# Designing a minibinder for ribosomal protein L15

A glutamate projects from a short helix on the target, offering a negative charge just one turn away from a small, nonpolar alanine. A lysine sits beside it, and a nearby loop adds an aspartate. This site belongs to 50S ribosomal protein L15 from the Terrabacteria group, and the sequence shown may be a single domain of it.

Target sequence: MVNVADLAEKFPNGGTATVADIVAAGLVRKNQPVKVLGNGDLSVKLDVTANKFSKSAAEKIQAAGGSTTEA

Starting binder, 91 residues: NELRRLERQFRRVVRITRRLRPLVPKVTDADIHSDFRSLLVLVRNIRLRIRAARAKGKPSKKELDDIRNLIRVAQSFQRKIRAGLIALANA

Backbone model:
């Protein structure tokens, strides 16, 4: 599982975070499902692709100007 | 027209946000503070989208739908913050 705070830490300049990018950042193991949870803050625009998003995670990503895509 | 309706809804979102602003510092709840920071970022982003839609004069359905969705998200943050403040006041 990955929180929006973890995404903010690993992608501090925003951009795009695919499943491959999240694995490369060391947040999850290769071939593990990625579920994004809403703990913490995210204030940069980040277009996130993951297997699942909590409602809170999706809201915070959208609030920062980003997007969520389920893979 | 739909953009005018969304502008009215957004002005209410701004009004409620202004009323919440002095109350949030009175509590130490981290979730309330986090949600309020997200709400402030979101209000700024909605304002920018509304200004762009007005400048265009004839915004697309997608642009209007995106504004509508973001207003709903702002209202969700406002409800959570208000509920949290009420719960702390009653504790």
């Amino acid at each position: 599982m990955v929180n929006v705070a973890d995404l903010a830490e690993k992608f501090p300049n925003g951009g795009t975070a695919t499943v491959a990018d999240i694995v490369a950042a060391g947040l999850v193991r290769k071939n593990q499902p990625v579920k994004v949870l809403g703990n913490g803050d995210l204030s940069v625009k980040l277009d996130v692709t993951a297997n699942k998003f909590s409602k809170s995670a999706a809201e915070k990503i959208q609030a920062a100007g980003g997007s969520t895509t389920e893979a | 027209n739909e953009l005018r309706r969304l502008e009215r809804q957004f002005r209410r979102v701004v009004r409620i946000t202004r009323r919440l602003r002095p109350l949030v510092p009175k509590v130490t709840d981290a979730d309330i503070h986090s949600d309020f920071r997200s709400l402030l970022v979101l209000v700024r982003n909605i304002r920018l989208r509304i200004r762009a839609a007005r400048a265009k004069g004839k915004p697309s359905k997608k642009e209007l739908d995106d504004i509508r969705n973001l207003i709903r998200v702002a209202q969700s943050f406002q409800r959570k913050i208000r509920a949290g403040l009420i719960a702390l006041a009653n504790a």

All structures and binding outcomes here come from computation, and nothing has been measured.

The binder presents its second and third helices to the site. From helix 2, S34 and R37 reach the target's loop at G40 and D41, while L42 and N45 meet target A63. From helix 3, V73, S76, F77 and K80 gather around target E59. Each variant is made from the best design so far, called the baseline, and compared with it. Mutations always refer to the binder.

## Helix 2 near target D41 and K60

D35Y: binding is predicted to deteriorate sharply versus the baseline. Binder D35, on helix 2, only grazes target K60, and with tyrosine there the complex cannot be modelled reliably. The aspartate may offer a favorable charge near the lysine, or the aromatic ring may be too bulky. So faint a contact does not settle which.

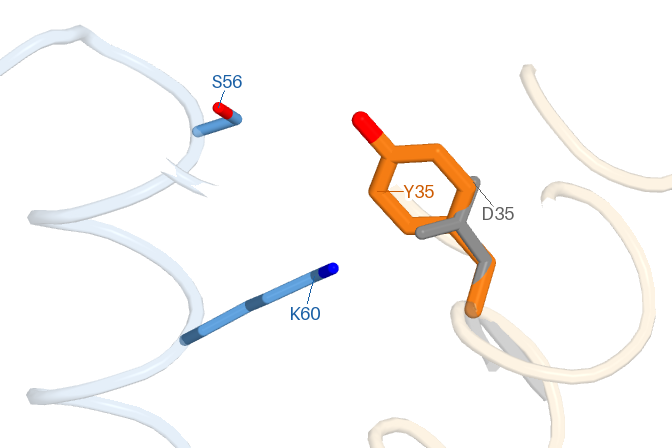
D35Y near target S56 and K60, with the old side chain in gray, the new one in orange and target residues in blue. Dashes in these pictures mark polar contacts in a single prediction; a bond that most other predictions lack is treated as absent in the text.

Predicted effect on affinity, S34D: strongly detrimental. The binder's serine hydrogen-bonds to the backbone of target G40 and to target D41 and K60, and the variant has no dependable binding mode. A hydroxyl can both donate and accept hydrogen bonds. Aspartate normally only accepts, and it probably also repels D41.

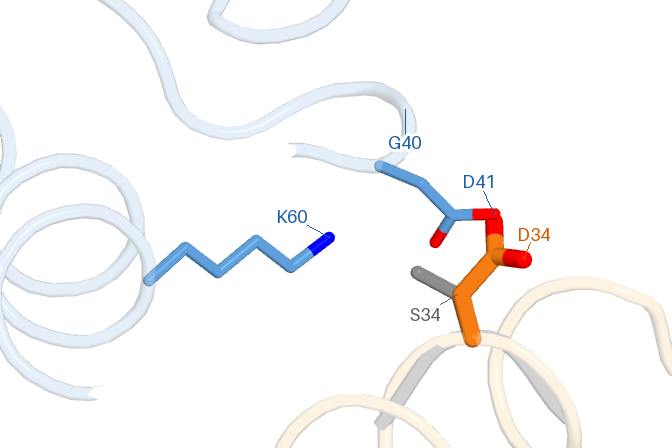
S34D laid onto the earlier design's pose, with target G40, D41 and K60.

Modelled binding strength for the S38E and N69S variant seems far lower than for the baseline. Binder S38 on helix 2 brushes target K60 and A63, and N69 on helix 3 brushes target Q62. No convincing complex forms after the changes. Glutamate may crowd the interface, but the two mutations cannot be judged separately here.

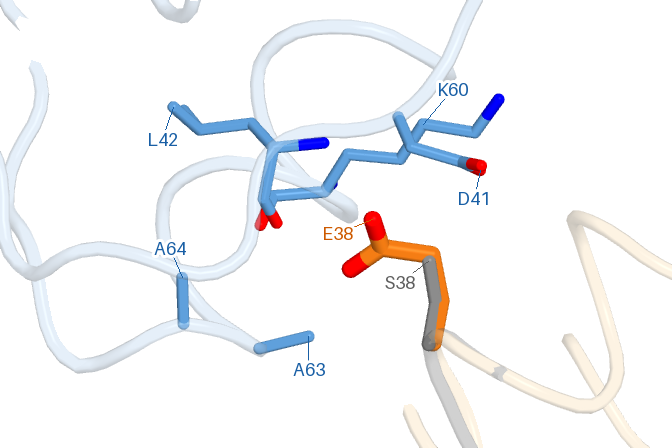
S38E laid onto the earlier design's pose, among target D41, L42, K60, A63 and A64.

S38Q: predicted binding falls far below the baseline. Here the serine near target K60 and A63 changes alone, and the binder's placement becomes uncertain. Glutamine is about the size of glutamate but neutral, so size is a likelier common problem than charge. A residue that makes little contact may still need to be small.

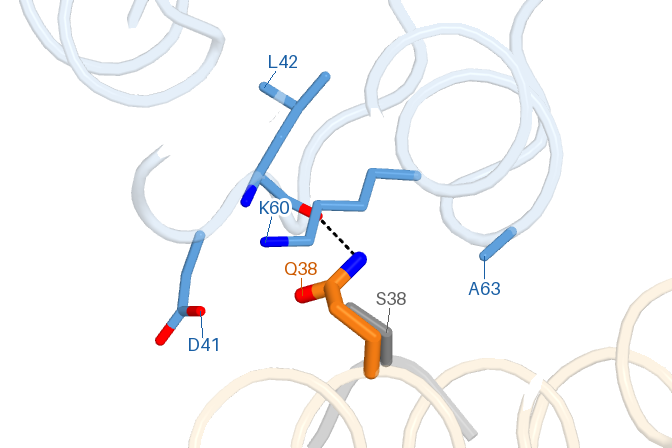
S38Q with target D41, L42, K60 and A63.

The expected effect of S34G with L70N on affinity is severely detrimental. Glycine removes the hydroxyl that links the binder to target G40, D41 and K60. Asparagine replaces a helix 3 leucine that lightly touches target Q62. No reliable pose remains. Losing the serine's hydrogen bonds would fit the S34D result, though L70N may contribute.

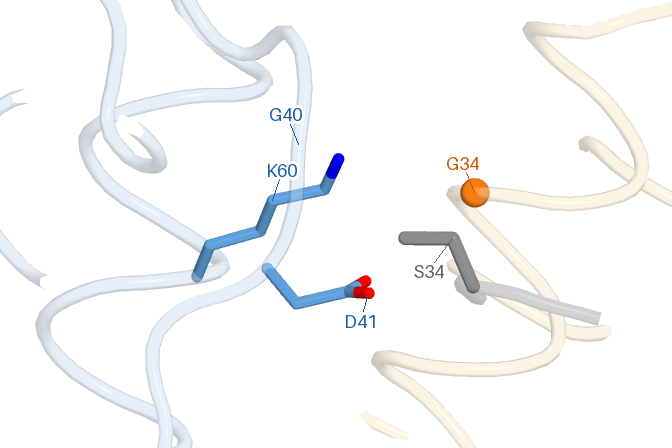
S34G beside target G40, D41 and K60.

## Along the length of helix 2

For the N45M and K80R variant, computed binding strength seems much lower than for the baseline. Binder N45 hydrogen-bonds to the backbone of target A63, and K80 on helix 3 forms a salt bridge with target E59. The variant finds no settled position. Methionine lacks the amide needed for that hydrogen bond, while arginine keeps the charge but alters its reach, so either could be responsible.

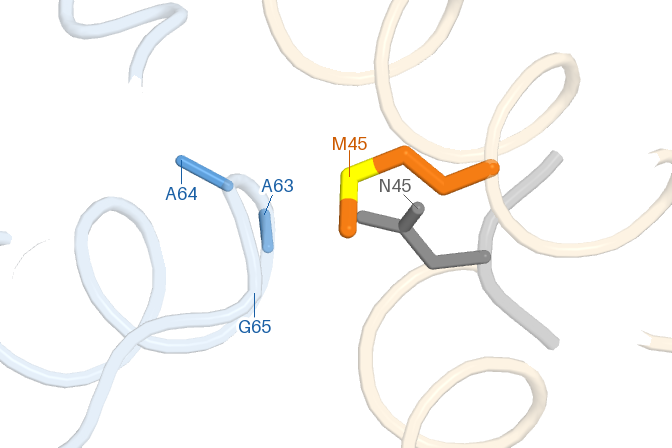
N45M near target A63, A64 and G65.

R37M: binding is expected to deteriorate greatly versus the baseline. Binder R37 forms a salt bridge with D41 in the target's loop, and without it no trustworthy complex emerges. Methionine is also long and flexible but has no charge, which suggests that this position needs a positive group to meet the aspartate.

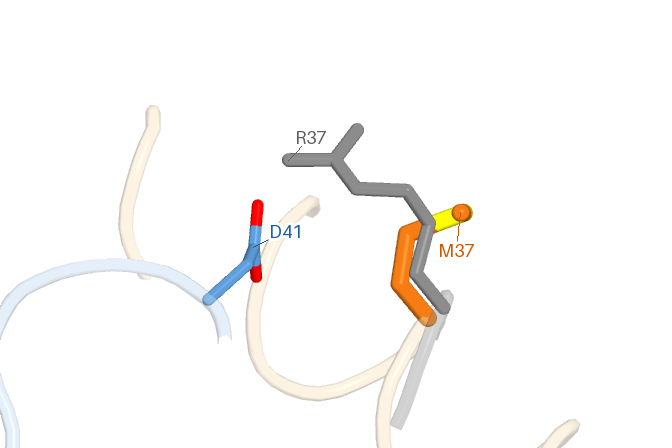
R37M opposite target D41.

Predicted effect on affinity, L48E: beneficial. Neither leucine nor glutamate makes sustained contact with the target from this helix 2 position, so the contacts do not explain the gain. Glutamate might stabilize the helix by pairing with the binder's many arginines, but that is conjecture. L48E is carried into the baseline.

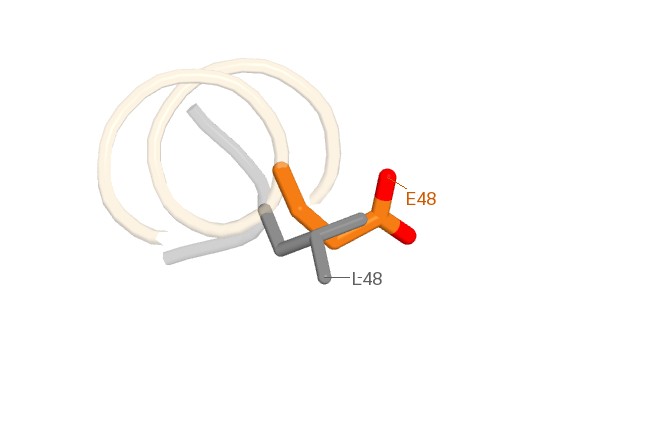
L48E, with no target residue close enough to be drawn.

## Helix 3 against the target's helix

Modelled binding for the K80Y variant seems far weaker than for the baseline. The binder's lysine pairs with target E59, whereas the tyrosine variant cannot be placed with confidence. Tyrosine can donate a hydrogen bond, but its rigid, neutral ring is probably a poor substitute for a flexible chain ending in a positive charge.

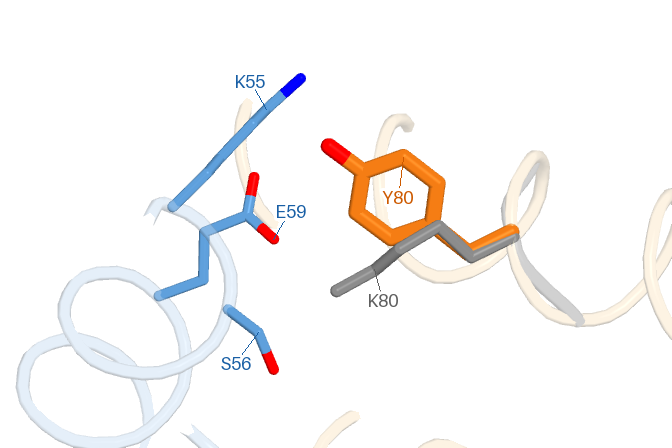
K80Y laid onto the earlier design's pose, with target K55, S56 and E59.

L70R: predicted binding drops steeply from the baseline. Binder L70 makes only glancing contact with target Q62, yet arginine leaves the complex ill defined. That contact explains little. Since the earlier variant containing L70N also fares poorly, a nonpolar side chain may be needed here, perhaps to support the binder's own helices.

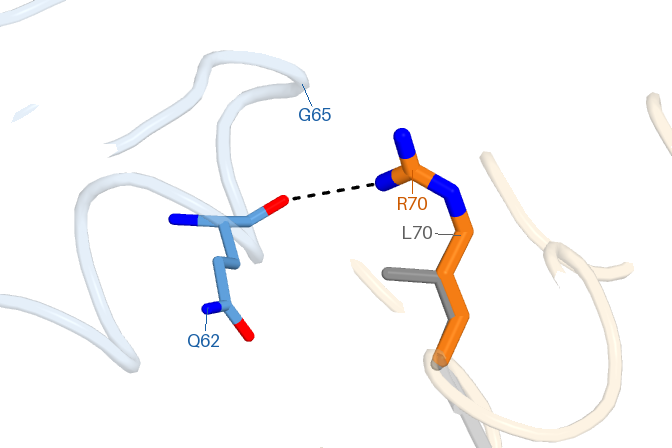
L70R near target Q62 and G65.

The computed effect of F77L on affinity is strongly detrimental. Binder F77 lies against target E59, K60 and A63, and leucine yields no dependable pose. Both residues are hydrophobic, so shape and size probably matter. A broad, flat ring can cover the nonpolar stems of glutamate and lysine in a way that a smaller, branched side chain may not.

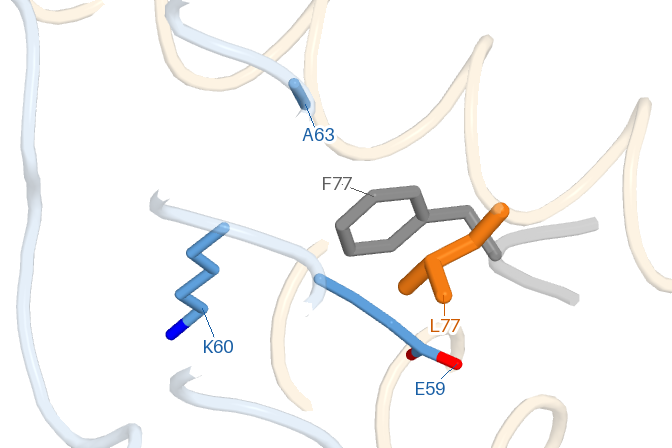
F77L against target E59, K60 and A63.

## The alanine patch and its charged neighbors

Predicted binding strength for the L42A variant seems far higher than for the baseline. On helix 2, alanine rests against target A63 just as leucine does, but the surrounding contacts change. Binder V41 now packs against target S43 and A64, and binder N45 gains a hydrogen bond to the backbone of A64, while F77 loses its contact with A63. The smaller side chain plausibly lets helix 2 settle closer to the target. L42A joins L48E in the baseline.

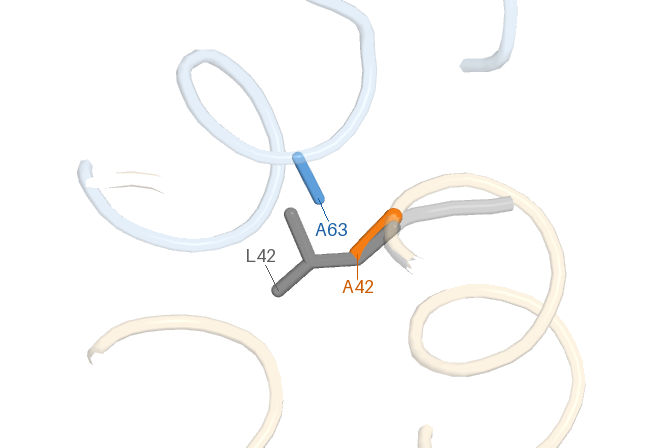
L42A facing target A63.

R37E with K80P: binding is predicted to deteriorate heavily versus the baseline. The binder gives up its salt bridges to target D41 and E59, and no credible pose survives. Glutamate presents a like charge to D41, and proline both removes a charge and tends to disrupt helices. Their shares are unknown, although each position has already proved sensitive to a single mutation.

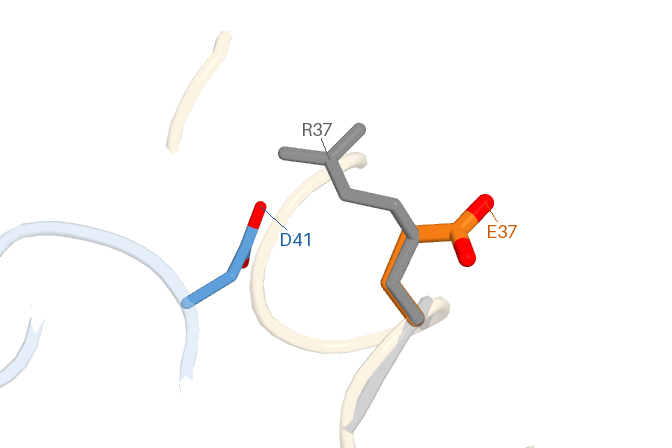
R37E laid onto the earlier design's pose, opposite target D41.

Expected effect on affinity, S76K with K80R: strongly detrimental. At binder position 76, a hydrogen bond to target E59 becomes a salt bridge, and R80 keeps the existing bridge to E59. Binder R37 and N45 also gain packing against target D41 and A64, respectively.

However, binder S34 loses its hydrogen bond to target D41, V73 loses contact with E59, and F77 loses contact with K60. The larger side chains may shift the binder out of its close fit, though neither mutation is tested alone. An added salt bridge does not guarantee a better interface.

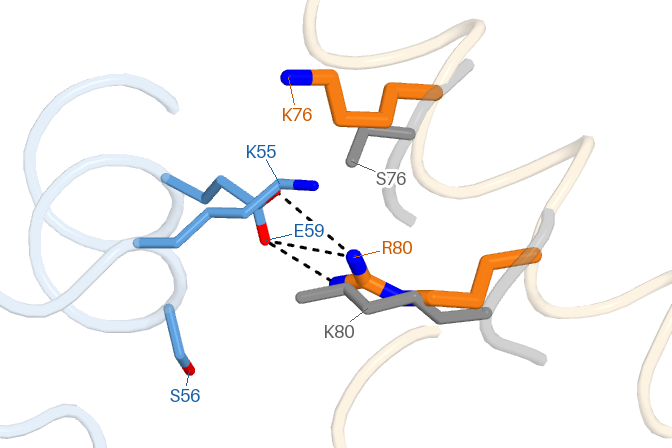
S76K and K80R with target K55, S56 and E59.

For the V41I and G84A variant, modelled binding strength seems higher than for the baseline. Isoleucine on helix 2 keeps valine's packing against target S43 and A64, and binder V73 gains contact with target Q62. Position 84 on helix 3 has no lasting target contact before or after. Isoleucine may fill its space better, and alanine favors a helix more than glycine does, but the credit cannot be divided. Both mutations enter the baseline.

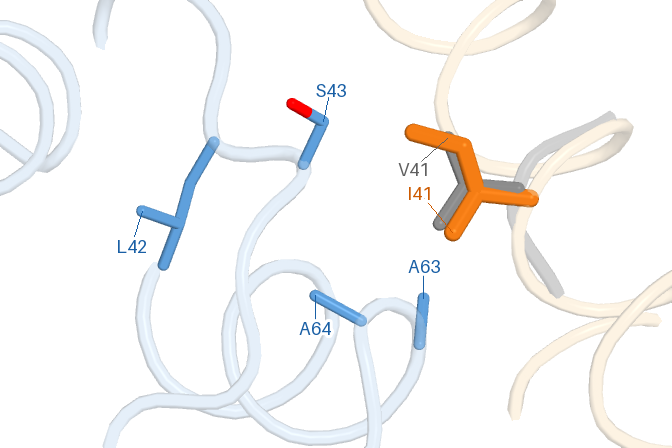
V41I beside target L42, S43, A63 and A64.

R37H with L70N: predicted binding ends up far below the baseline. Histidine still touches target D41 but forms no salt bridge, as expected of a shorter, mostly neutral side chain. Binder L70, which in this baseline packs against target A63, becomes an asparagine that only skims target Q62. Either loss could matter, and both agree with earlier variants at these positions.

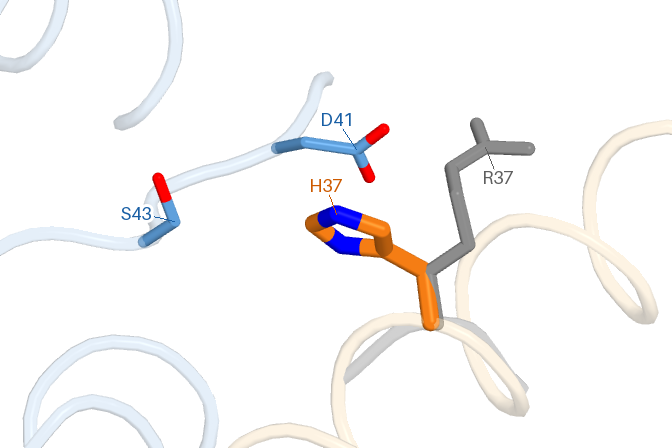
R37H near target D41 and S43.

The predicted effect of A42Y with F77K on affinity is severely detrimental. Binder A42 sits against target A63, and F77 covers target E59 and K60. The variant has no well-defined pose. Tyrosine adds bulk where trimming helps, and lysine replaces the ring with a positive charge near K60. Both are plausible causes, and this pair does not distinguish them.

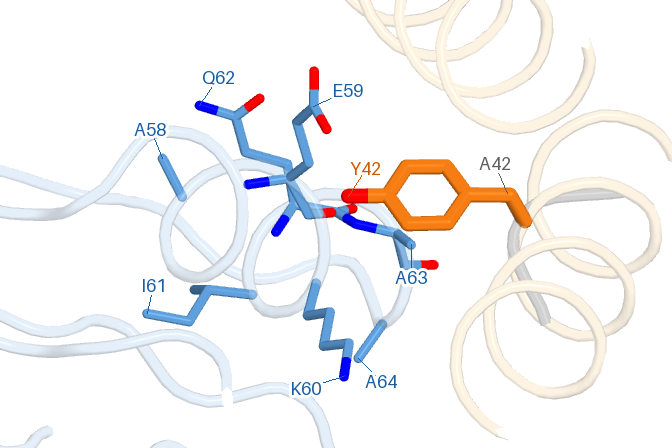
A42Y laid onto the earlier design's pose, along the target helix from A58 to A64.

## What the target asks of a binder

The best design overall carries V41I, L42A, L48E and G84A. It is predicted to bind far better than the starting design, and its interface is modelled with confidence.

Final binder: NELRRLERQFRRVVRITRRLRPLVPKVTDADIHSDFRSLLIAVRNIRERIRAARAKGKPSKKELDDIRNLIRVAQSFQRKIRAALIALANA

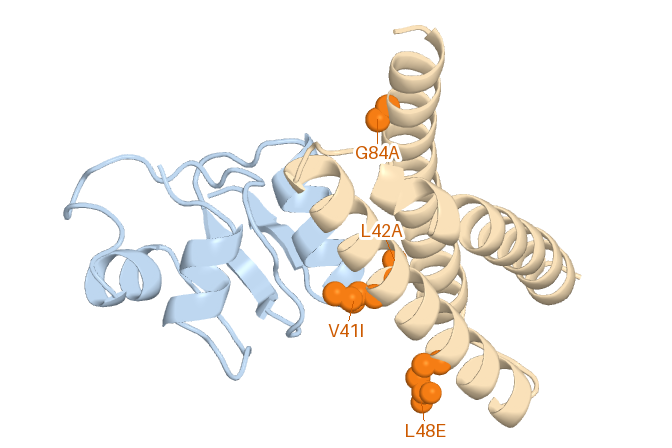
The whole final complex, with the target in pale blue, the binder in pale orange and the side chains that differ from the start as orange spheres.

At the target's loop, the predictions favor serine at binder position 34, bonding to target G40, D41 and K60, and arginine at 37, pairing with D41. At target E59, they favor keeping the binder's small S76 and positive K80, with the aromatic F77 lying across E59 and K60.

Around target A63 and A64, they favor a close, mostly nonpolar fit. Binder position 42 does best as alanine, I41 packs against target S43 and A64, and L70 and V73 cover A63, while N45 supplies an amide for the target's backbone. Away from the contacts, E48 is favored for unclear reasons, and A84 is supported only together with I41.

The predictions argue against bulk at binder positions 35, 38 and 42, polar replacements at 70, and a negative charge facing target D41. They also disfavor removing the positive charge at 37 or 80, giving up the ring at 77, or crowding target E59 with larger basic side chains.